Substitutions in a minibinder designed against a DUF3805 domain

A tryptophan on one of the target's strands marked the site, which also took in a helix bearing two phenylalanines and an acidic patch. The target was a DUF3805 domain-containing protein from an Acidobacteriota bacterium, and the binder had 87 residues and three helices. All structures and binding effects were computed, and none was measured.

Target: MPVLTDPMGWFTVEVPDGWNRHTEDCVTTLRSPRGIGLLYLSAARHSRGRQDSFGGADFLSRFLRSLGLEVEESEIALTPGLGCRIYTYARRTESAHWTFWSVTDDETALLMSYACSLAELGRESEEVEGIVRSARLYHSAPLH

Starting binder: MRRVNILDDLSAENVEEIFDAMVSNFADFYREYRDEFDREDLFKMFMHIFFPILGQLKLIGVIDEETLEELKERAREAYRELVEEDE

The predicted pose of the binder on its target:
Amino acid sequence: MPVLTDPMGWFTVEVPDGWNRHTEDCVTTLRSPRGIGLLYLSAARHSRGRQDSFGGADFLSRFLRSLGLEVEESEIALTPGLGCRIYTYARRTESAHWTFWSVTDDETALLMSYACSLAELGRESEEVEGIVRSARLYHSAPLH
Amino acid sequence: MRRVNILDDLSAENVEEIFDAMVSNFADFYREYRDEFDREDLFKMFMHIFFPILGQLKLIGVIDEETLEELKERAREAYRELVEEDE
């Protein structure tokens, strides 16, 4: 399973063979060779000296507000990851099914966004969920 | 003012309204978090709001590749203006 490493070294994810990667403005886009949906990734860290987490579900809900979504924290699912917490919100619109994640520890948040057409719903969900569940966050990159 | 629900309103007639809403909504987020994150990280989050929405607009045929690239550049300019006003 190929490993995608964040340019800053803040995270890694495992990406299935043959998936295309494109990074622009430090946002990475992943797409399978079947061309079903698009998965977007970016990571952020609290400024030096901050110890607070990304606020659990609160950070994801605040990010979603930028999209005009008023999401209650009770609508955000929490599952454990690899030494991190995974917050998930999903929404179906007339044209697409969207899923958003914040993968967090006390220092770093990896934001992920996925969309696919309703006709394609479910066709690659296990692969996308596998990418998300494979995420690892690092306090400092060995390559910096 | 009516809040635009960006995900539910993706259509050709709403592209400019969607763009303006994303910039305005992110300006509120920026002001809330500018002391929490470096400007590079805020920029990443700013573009992460735009890329999925613009990508979806292209995928459903509302905009073409040329328009997508133009809107990306407009987003970068909007972020630079937001930062400059803050300084």
């Amino acid at each position: 399973m190929p490993v995608l490493t964040d340019p800053m070294g803040w995270f890694t994810v495992e990406v299935p063979d043959g998936w295309n990667r494109h990074t622009e403005d430090c946002v990475t886009t992943l797409r399978s060779p079947r061309g079903i949906g698009l998965l977007y990734l970016s990571a952020a860290r609290h400024s030096r000296g901050r110890q607070d987490s990304f606020g659990g579900a609160d950070f994801l809900s605040r990010f979603l507000r930028s999209l005009g979504l008023e999401v209650e924290e009770s609508e955000i699912a929490l599952t454990p990851g690899l030494g991190c917490r995974i917050y998930t919100y999903a929404r179906r619109t007339e044209s697409a099914h969207w899923t958003f994640w914040s993968v967090t520890d006390d220092e770093t948040a990896l934001l992920m966004s996925y969309a696919c057409s309703l006709a394609e719903l479910g066709r690659e969900s296990e692969e996308v969920e596998g990418i998300v569940r494979s995420a690892r966050l690092y306090h400092s990159a060995p390559l910096h | 003012m009516r809040r635009v629900n960006i995900l539910d309103d993706l259509s050709a007639e709403n592209v400019e309204e969607i763009f303006d809403a994303m910039v305005s909504n992110f300006a509120d987020f920026y002001r809330e978090y500018r002391d929490e994150f470096d400007r590079e990280d805020l920029f990443k989050m700013f573009m992460h709001i735009f890329f999925p929405i613009l990508g979806q607009l292209k995928l459903i045929g509302v905009i073409d590749e040329e328009t997508l690239e133009e809107l990306k550049e407009r987003a970068r300019e909007a972020y630079r203006e937001l930062v400059e006003e803050d300084e």

Each round altered the running best, initially the starting binder. Substitutions always refer to the binder.

Round 1 combined E32I/D35E/D38N/K44D. E32 had formed a salt bridge with target R62, D35 and K44 had hydrogen bonds involving target R50 and the target A43 backbone, and D38 had grazed target S47. The set was likely a large setback. The bridge and both bonds disappeared. Aspartate at 44 also put negative charge near target D25, a possible further cost, although no substitution was isolated.

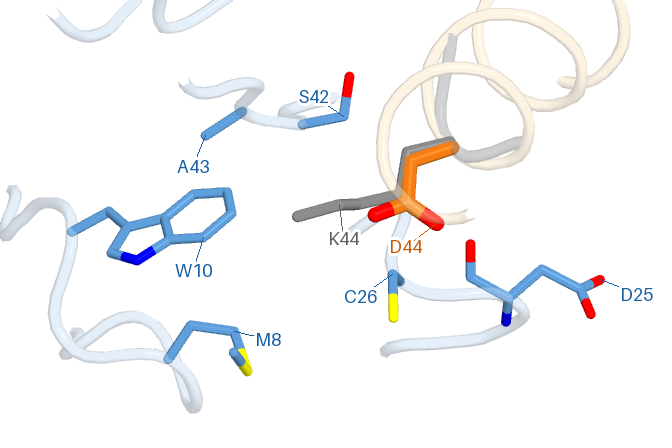
K44D among target W10, D25, C26 and A43, with the old side chain gray, the new one orange and target residues blue. Dashes in these pictures mark polar contacts in a single prediction; only those that persist from model to model count as bonds in the text.

Round 2 paired E32G/K72R, at residues that had formed salt bridges with target R62 and E24, respectively. The predictions made it a loser for binding. Arginine kept the E24 bridge, whereas glycine made no stable contact and may have loosened the first helix.

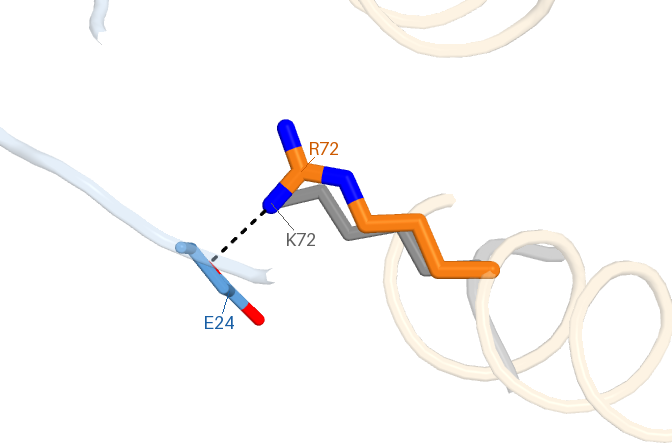
K72R beside target E24.

Round 3 tested F26W/F29W/E36D/D38Q. F29 had rested on target F59, R62 and F63, and E36 had bonded to target H46 and S47; the other two made little contact. Predicted recognition was about equal to that of the running best. The tryptophan at 29 traded the aromatic contacts for target S66 and the R62 backbone, and D36 took over the R62 bridge from binder E32, so gains may have offset losses.

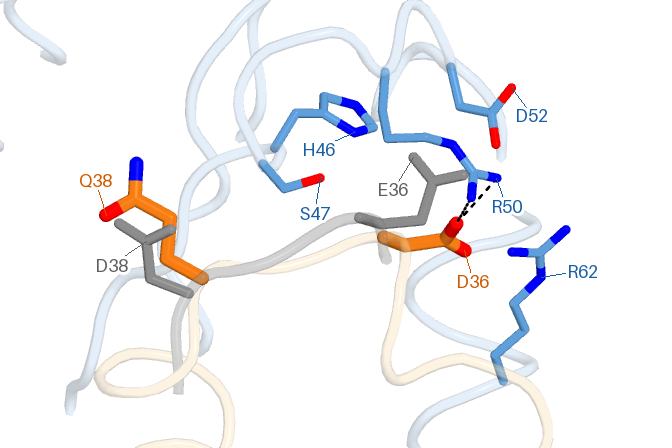
E36D/D38Q near target H46, S47 and R62.

Round 4 introduced R3L/M22F/M47L/R76K. R3 and M22 had been marginal, M47 had lain against target D25, and R76 had bridged target E24 and D25. Carrying these, the design was probably a weaker binder. Lysine preserved both bridges, so charge alone did not explain the result, but it lost the packing on D25, as did binder F51.

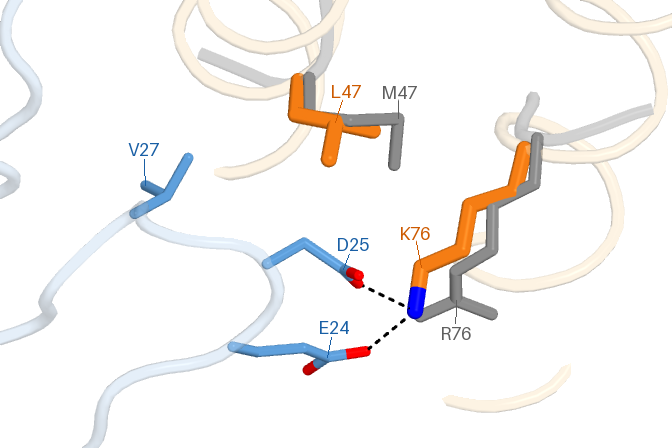
R76K/M47L beside target E24, D25 and V27.

Round 5 made L10P/K44H. L10 had brushed target W98, while K44 had touched target C26 and bonded to the target A43 backbone. The pair impaired predicted binding. Histidine retained C26 but lost the bond, perhaps for lack of lysine's reach, and proline may have distorted the binder's opening loop.

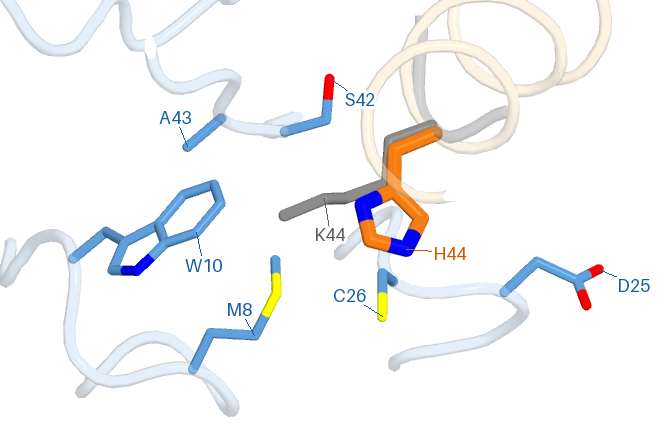
K44H near target D25, C26 and A43.

Round 6 comprised M22A/D35N/E36M/F51Y. M22 had grazed target S66, D35 and E36 had bonded to the target loop spanning H46 to R50, and F51 had lain on target E24, D25, V27 and Y40. The modelled interaction was essentially unaffected. Tyrosine kept those contacts and added a hydrogen bond to D25, while M36 retained the backbone bonds to target S47, which apparently did not require an acid.

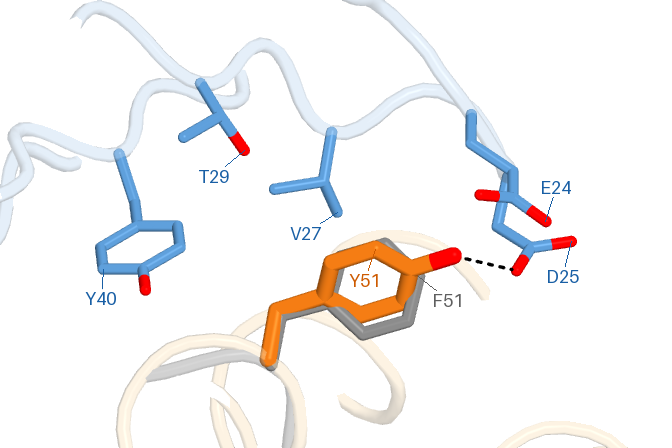
F51Y among target E24, D25, V27 and Y40.

Round 7 tried E32S/F43A, at residues that had contacted target R62 and D25, respectively. This was likely a wash. Serine hydrogen-bonded to R62 and alanine lost contact, suggesting that both the salt bridge and the ring were dispensable.

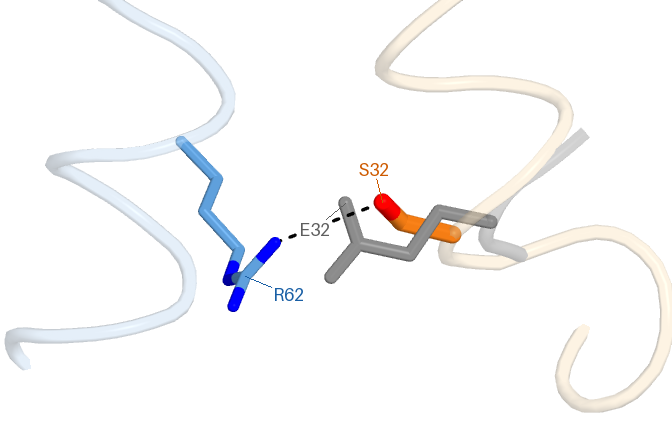
E32S beside target R62.

Round 8 joined M22R/E32D. M22 had scarcely reached target S66, and E32 had both packed against and bridged target R62. The pair came out a predicted loser. D32 kept only the bridge, and R22 reached target L67 while binder I53 lost it. The contacts gave no clear cause.

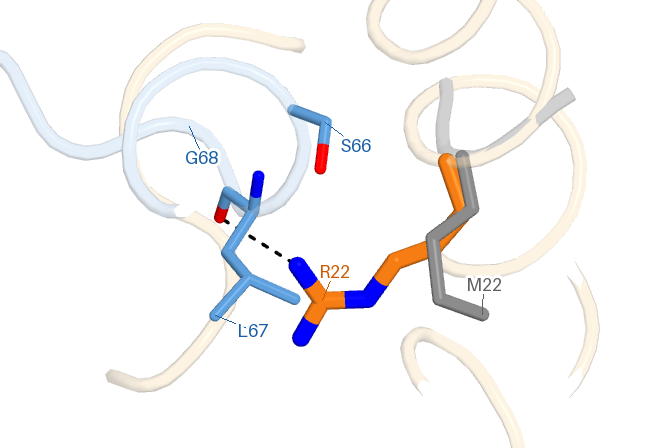
M22R near target S66, L67 and G68.

Round 9 applied R3E/D41W. R3 had skimmed target G68 and E70, while D41 had sat against target W10 and A44 and bonded to the target R45 backbone. Predicted recognition was poorer than in the running best. W41 merely grazed R45 and E3 made no stable contact. The indole was probably too bulky, since neighbouring binder F37 and M45 also lost contacts.

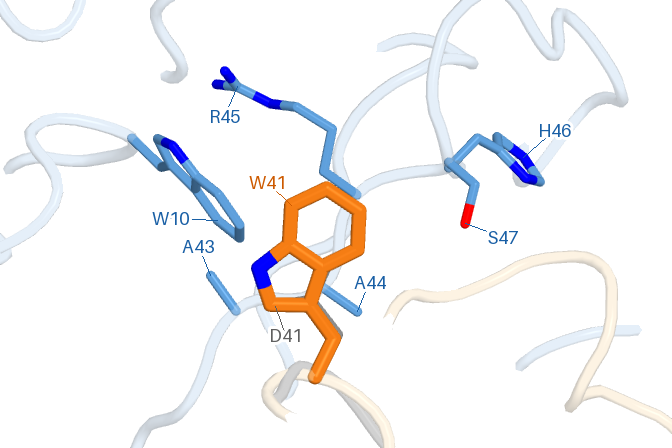
D41W near target W10, A44 and R45.

Round 10 examined K44P/R76V, replacing the donor to the target A43 backbone and a salt-bridge partner of target E24 and D25. The resulting design was probably a weaker binder. The bond and both of R76's bridges were lost, and proline may have disturbed the second helix, where binder D41 lost its packing.

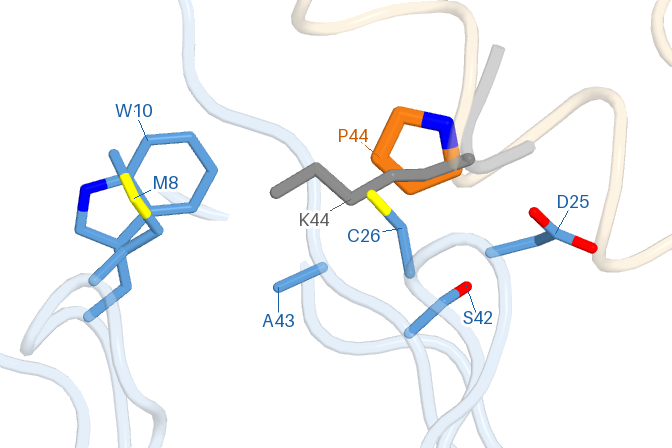
K44P near target D25, C26 and A43.

Round 11 used L7V/L10M. L7 had nestled against target L69, W98 and F100, and L10 had brushed W98. These had no appreciable effect on predicted binding. Valine exchanged F100 for target T93 and methionine remained peripheral, so this patch seemed to tolerate a smaller hydrophobic residue.

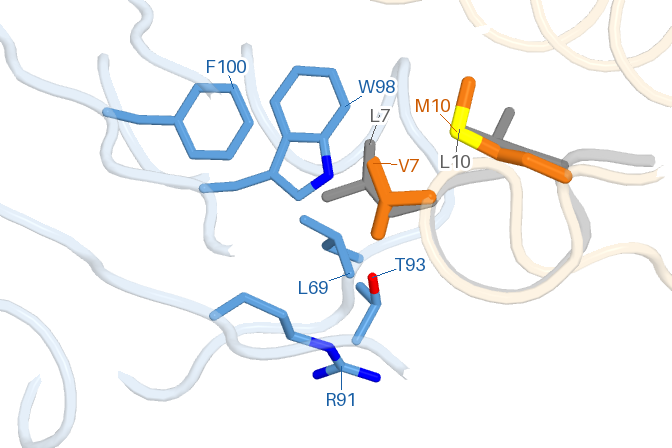
L7V/L10M near target L69, T93, W98 and F100.

Round 12 combined N5D/L7M/D41V/Q56D. N5 had been marginal, L7 and Q56 had touched target W98, and D41 had bonded to the target R45 backbone. The modelled interaction was disfavoured. D5 gained a bridge to target R91 and M7 kept leucine's contacts, but valine could not make the R45 bond. A charge at 56 may also have suited the W98 ring poorly.

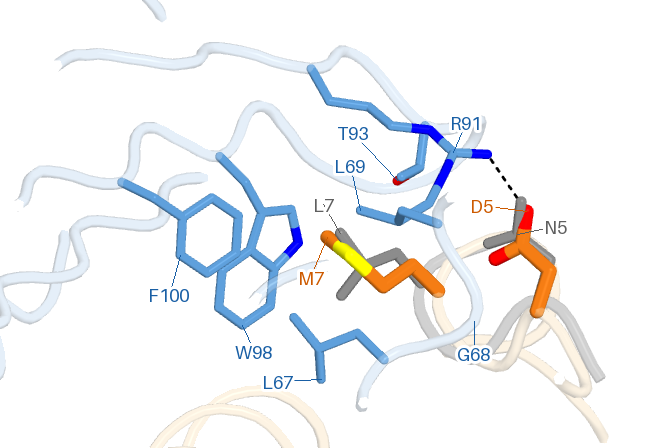
L7M/N5D near target L69, R91, W98 and F100.

Round 13 paired M22F/E36Q. M22 had grazed target S66, and E36 had bonded to target H46 and S47. This was likely a setback. Glutamine lost the H46 bond, but so had the residues at 36 in two neutral rounds. Phenylalanine at 22, also present in round 4, was therefore a plausible but unproven cause.

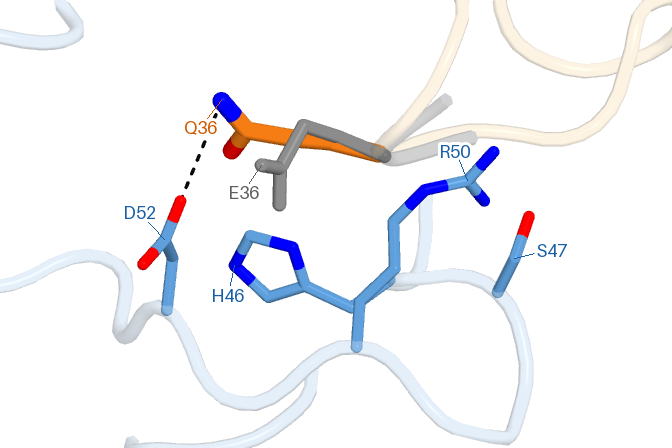
E36Q near target H46, S47 and R50.

Round 14 tested I6V/D8Y/F37L/R76L. I6 had contacted target L67, D8 and R76 had formed salt bridges, and F37 had lain among target A44, R45, H46, F54 and F59. The set was a predicted loser for binding. V6 kept its contacts, but L37 retained only F54, and the bridges from 8 and 76 to target R91, E24 and D25 vanished. Either loss could have been responsible.

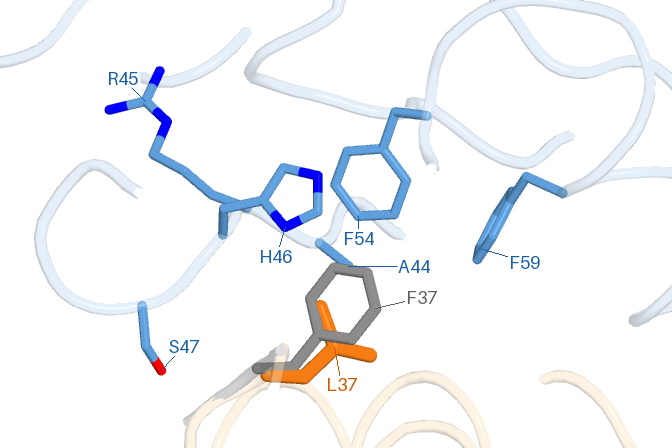
F37L among target A44, R45, H46, F54 and F59.

Round 15 introduced D8E/Q56M. D8 had bridged target R91, and Q56 had touched only target W98. Predicted recognition improved over the running best, and both substitutions were carried forward. E8 kept the bridge and also reached target T93 and the target E94 backbone, while M56 spread across target A96, W98, A115 and C116. Glutamate's extra length and methionine's fit to a nonpolar surface could each have contributed.

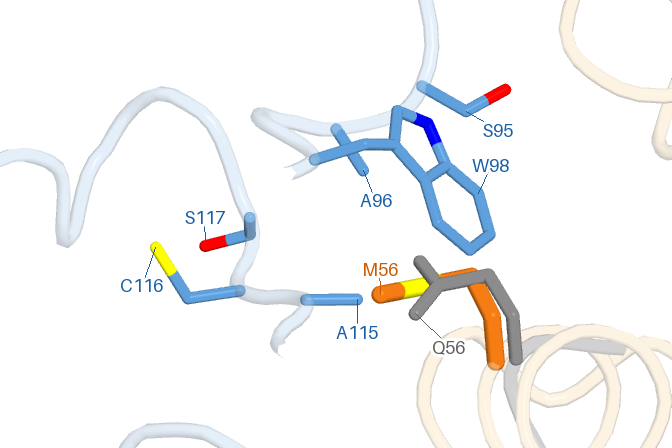
Q56M among target A96, W98, A115 and C116.

Round 16 added D41L/F51Y/P52K/L59H. D41 had bonded to the target R45 backbone, F51 and P52 had packed on target Y40, and L59 had skimmed target R31 and I36. Carrying these, the design was probably a weaker binder than the running best. Y51 and H59 gained hydrogen bonds, but L41 lost the R45 bond and K52 placed a charge among target Y40, W98 and Y114. Those last two changes were the likelier costs, since F51Y had featured in a neutral round.

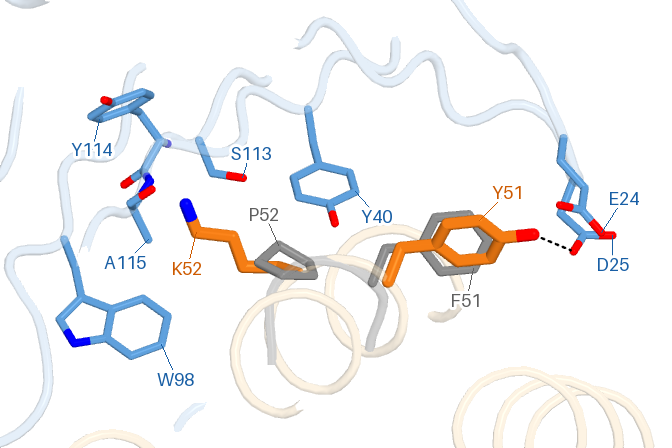
F51Y/P52K near target D25, Y40, W98 and Y114.

Round 17 comprised M22I/D35G/E36D/I53V. In the running best, M22 and D35 had made little or no contact, E36 had engaged target S47 and R50, and I53 had packed on target L67 and W98. The set improved predicted binding and was retained. The G35 backbone bonded to target R48 and D36 formed a salt bridge with it, while I22 and V53 made only faint contacts. A better fit to this basic loop was a plausible reason, although E36D had also appeared in a neutral round.

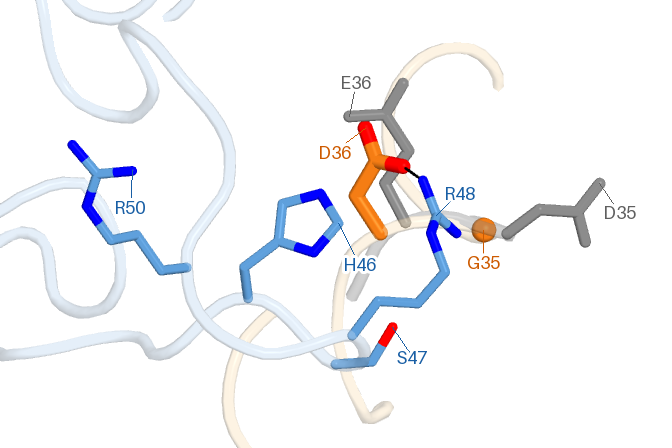
E36D/D35G near target H46, S47, R48 and R50.

The best design overall carried D8E/M22I/D35G/E36D/I53V/Q56M. It was predicted to bind better than the starting binder, and its interface was modelled with confidence.

Final binder: MRRVNILEDLSAENVEEIFDAIVSNFADFYREYRGDFDREDLFKMFMHIFFPVLGMLKLIGVIDEETLEELKERAREAYRELVEEDE

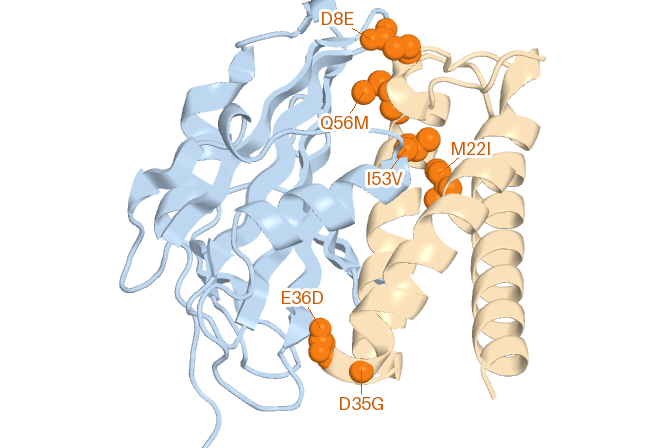
The final complex, with the target pale blue, the binder pale orange and side chains differing from the start as orange spheres.

The predictions favoured a largely hydrophobic centre, with binder F29, F37, M45 and I49 against the target helix carrying F59 and F63, an aromatic ring at 51 on target Y40, and methionine at 56 by target W98. Binder H48, never varied, hydrogen-bonded to target S42 and S113. Around this centre they favoured binder D41 and K44 for bonds to the target backbone, basic residues at 72 and 76 facing target E24 and D25, and acids at 8 and 36 facing target R91 and R48, with glycine at 35. Because substitutions always came in groups, these preferences remained inferences. Every set that replaced binder D41, K44 or R76 was predicted to bind less well, as were those with phenylalanine or arginine at 22, leucine at 37, or a charge at 52 or 56.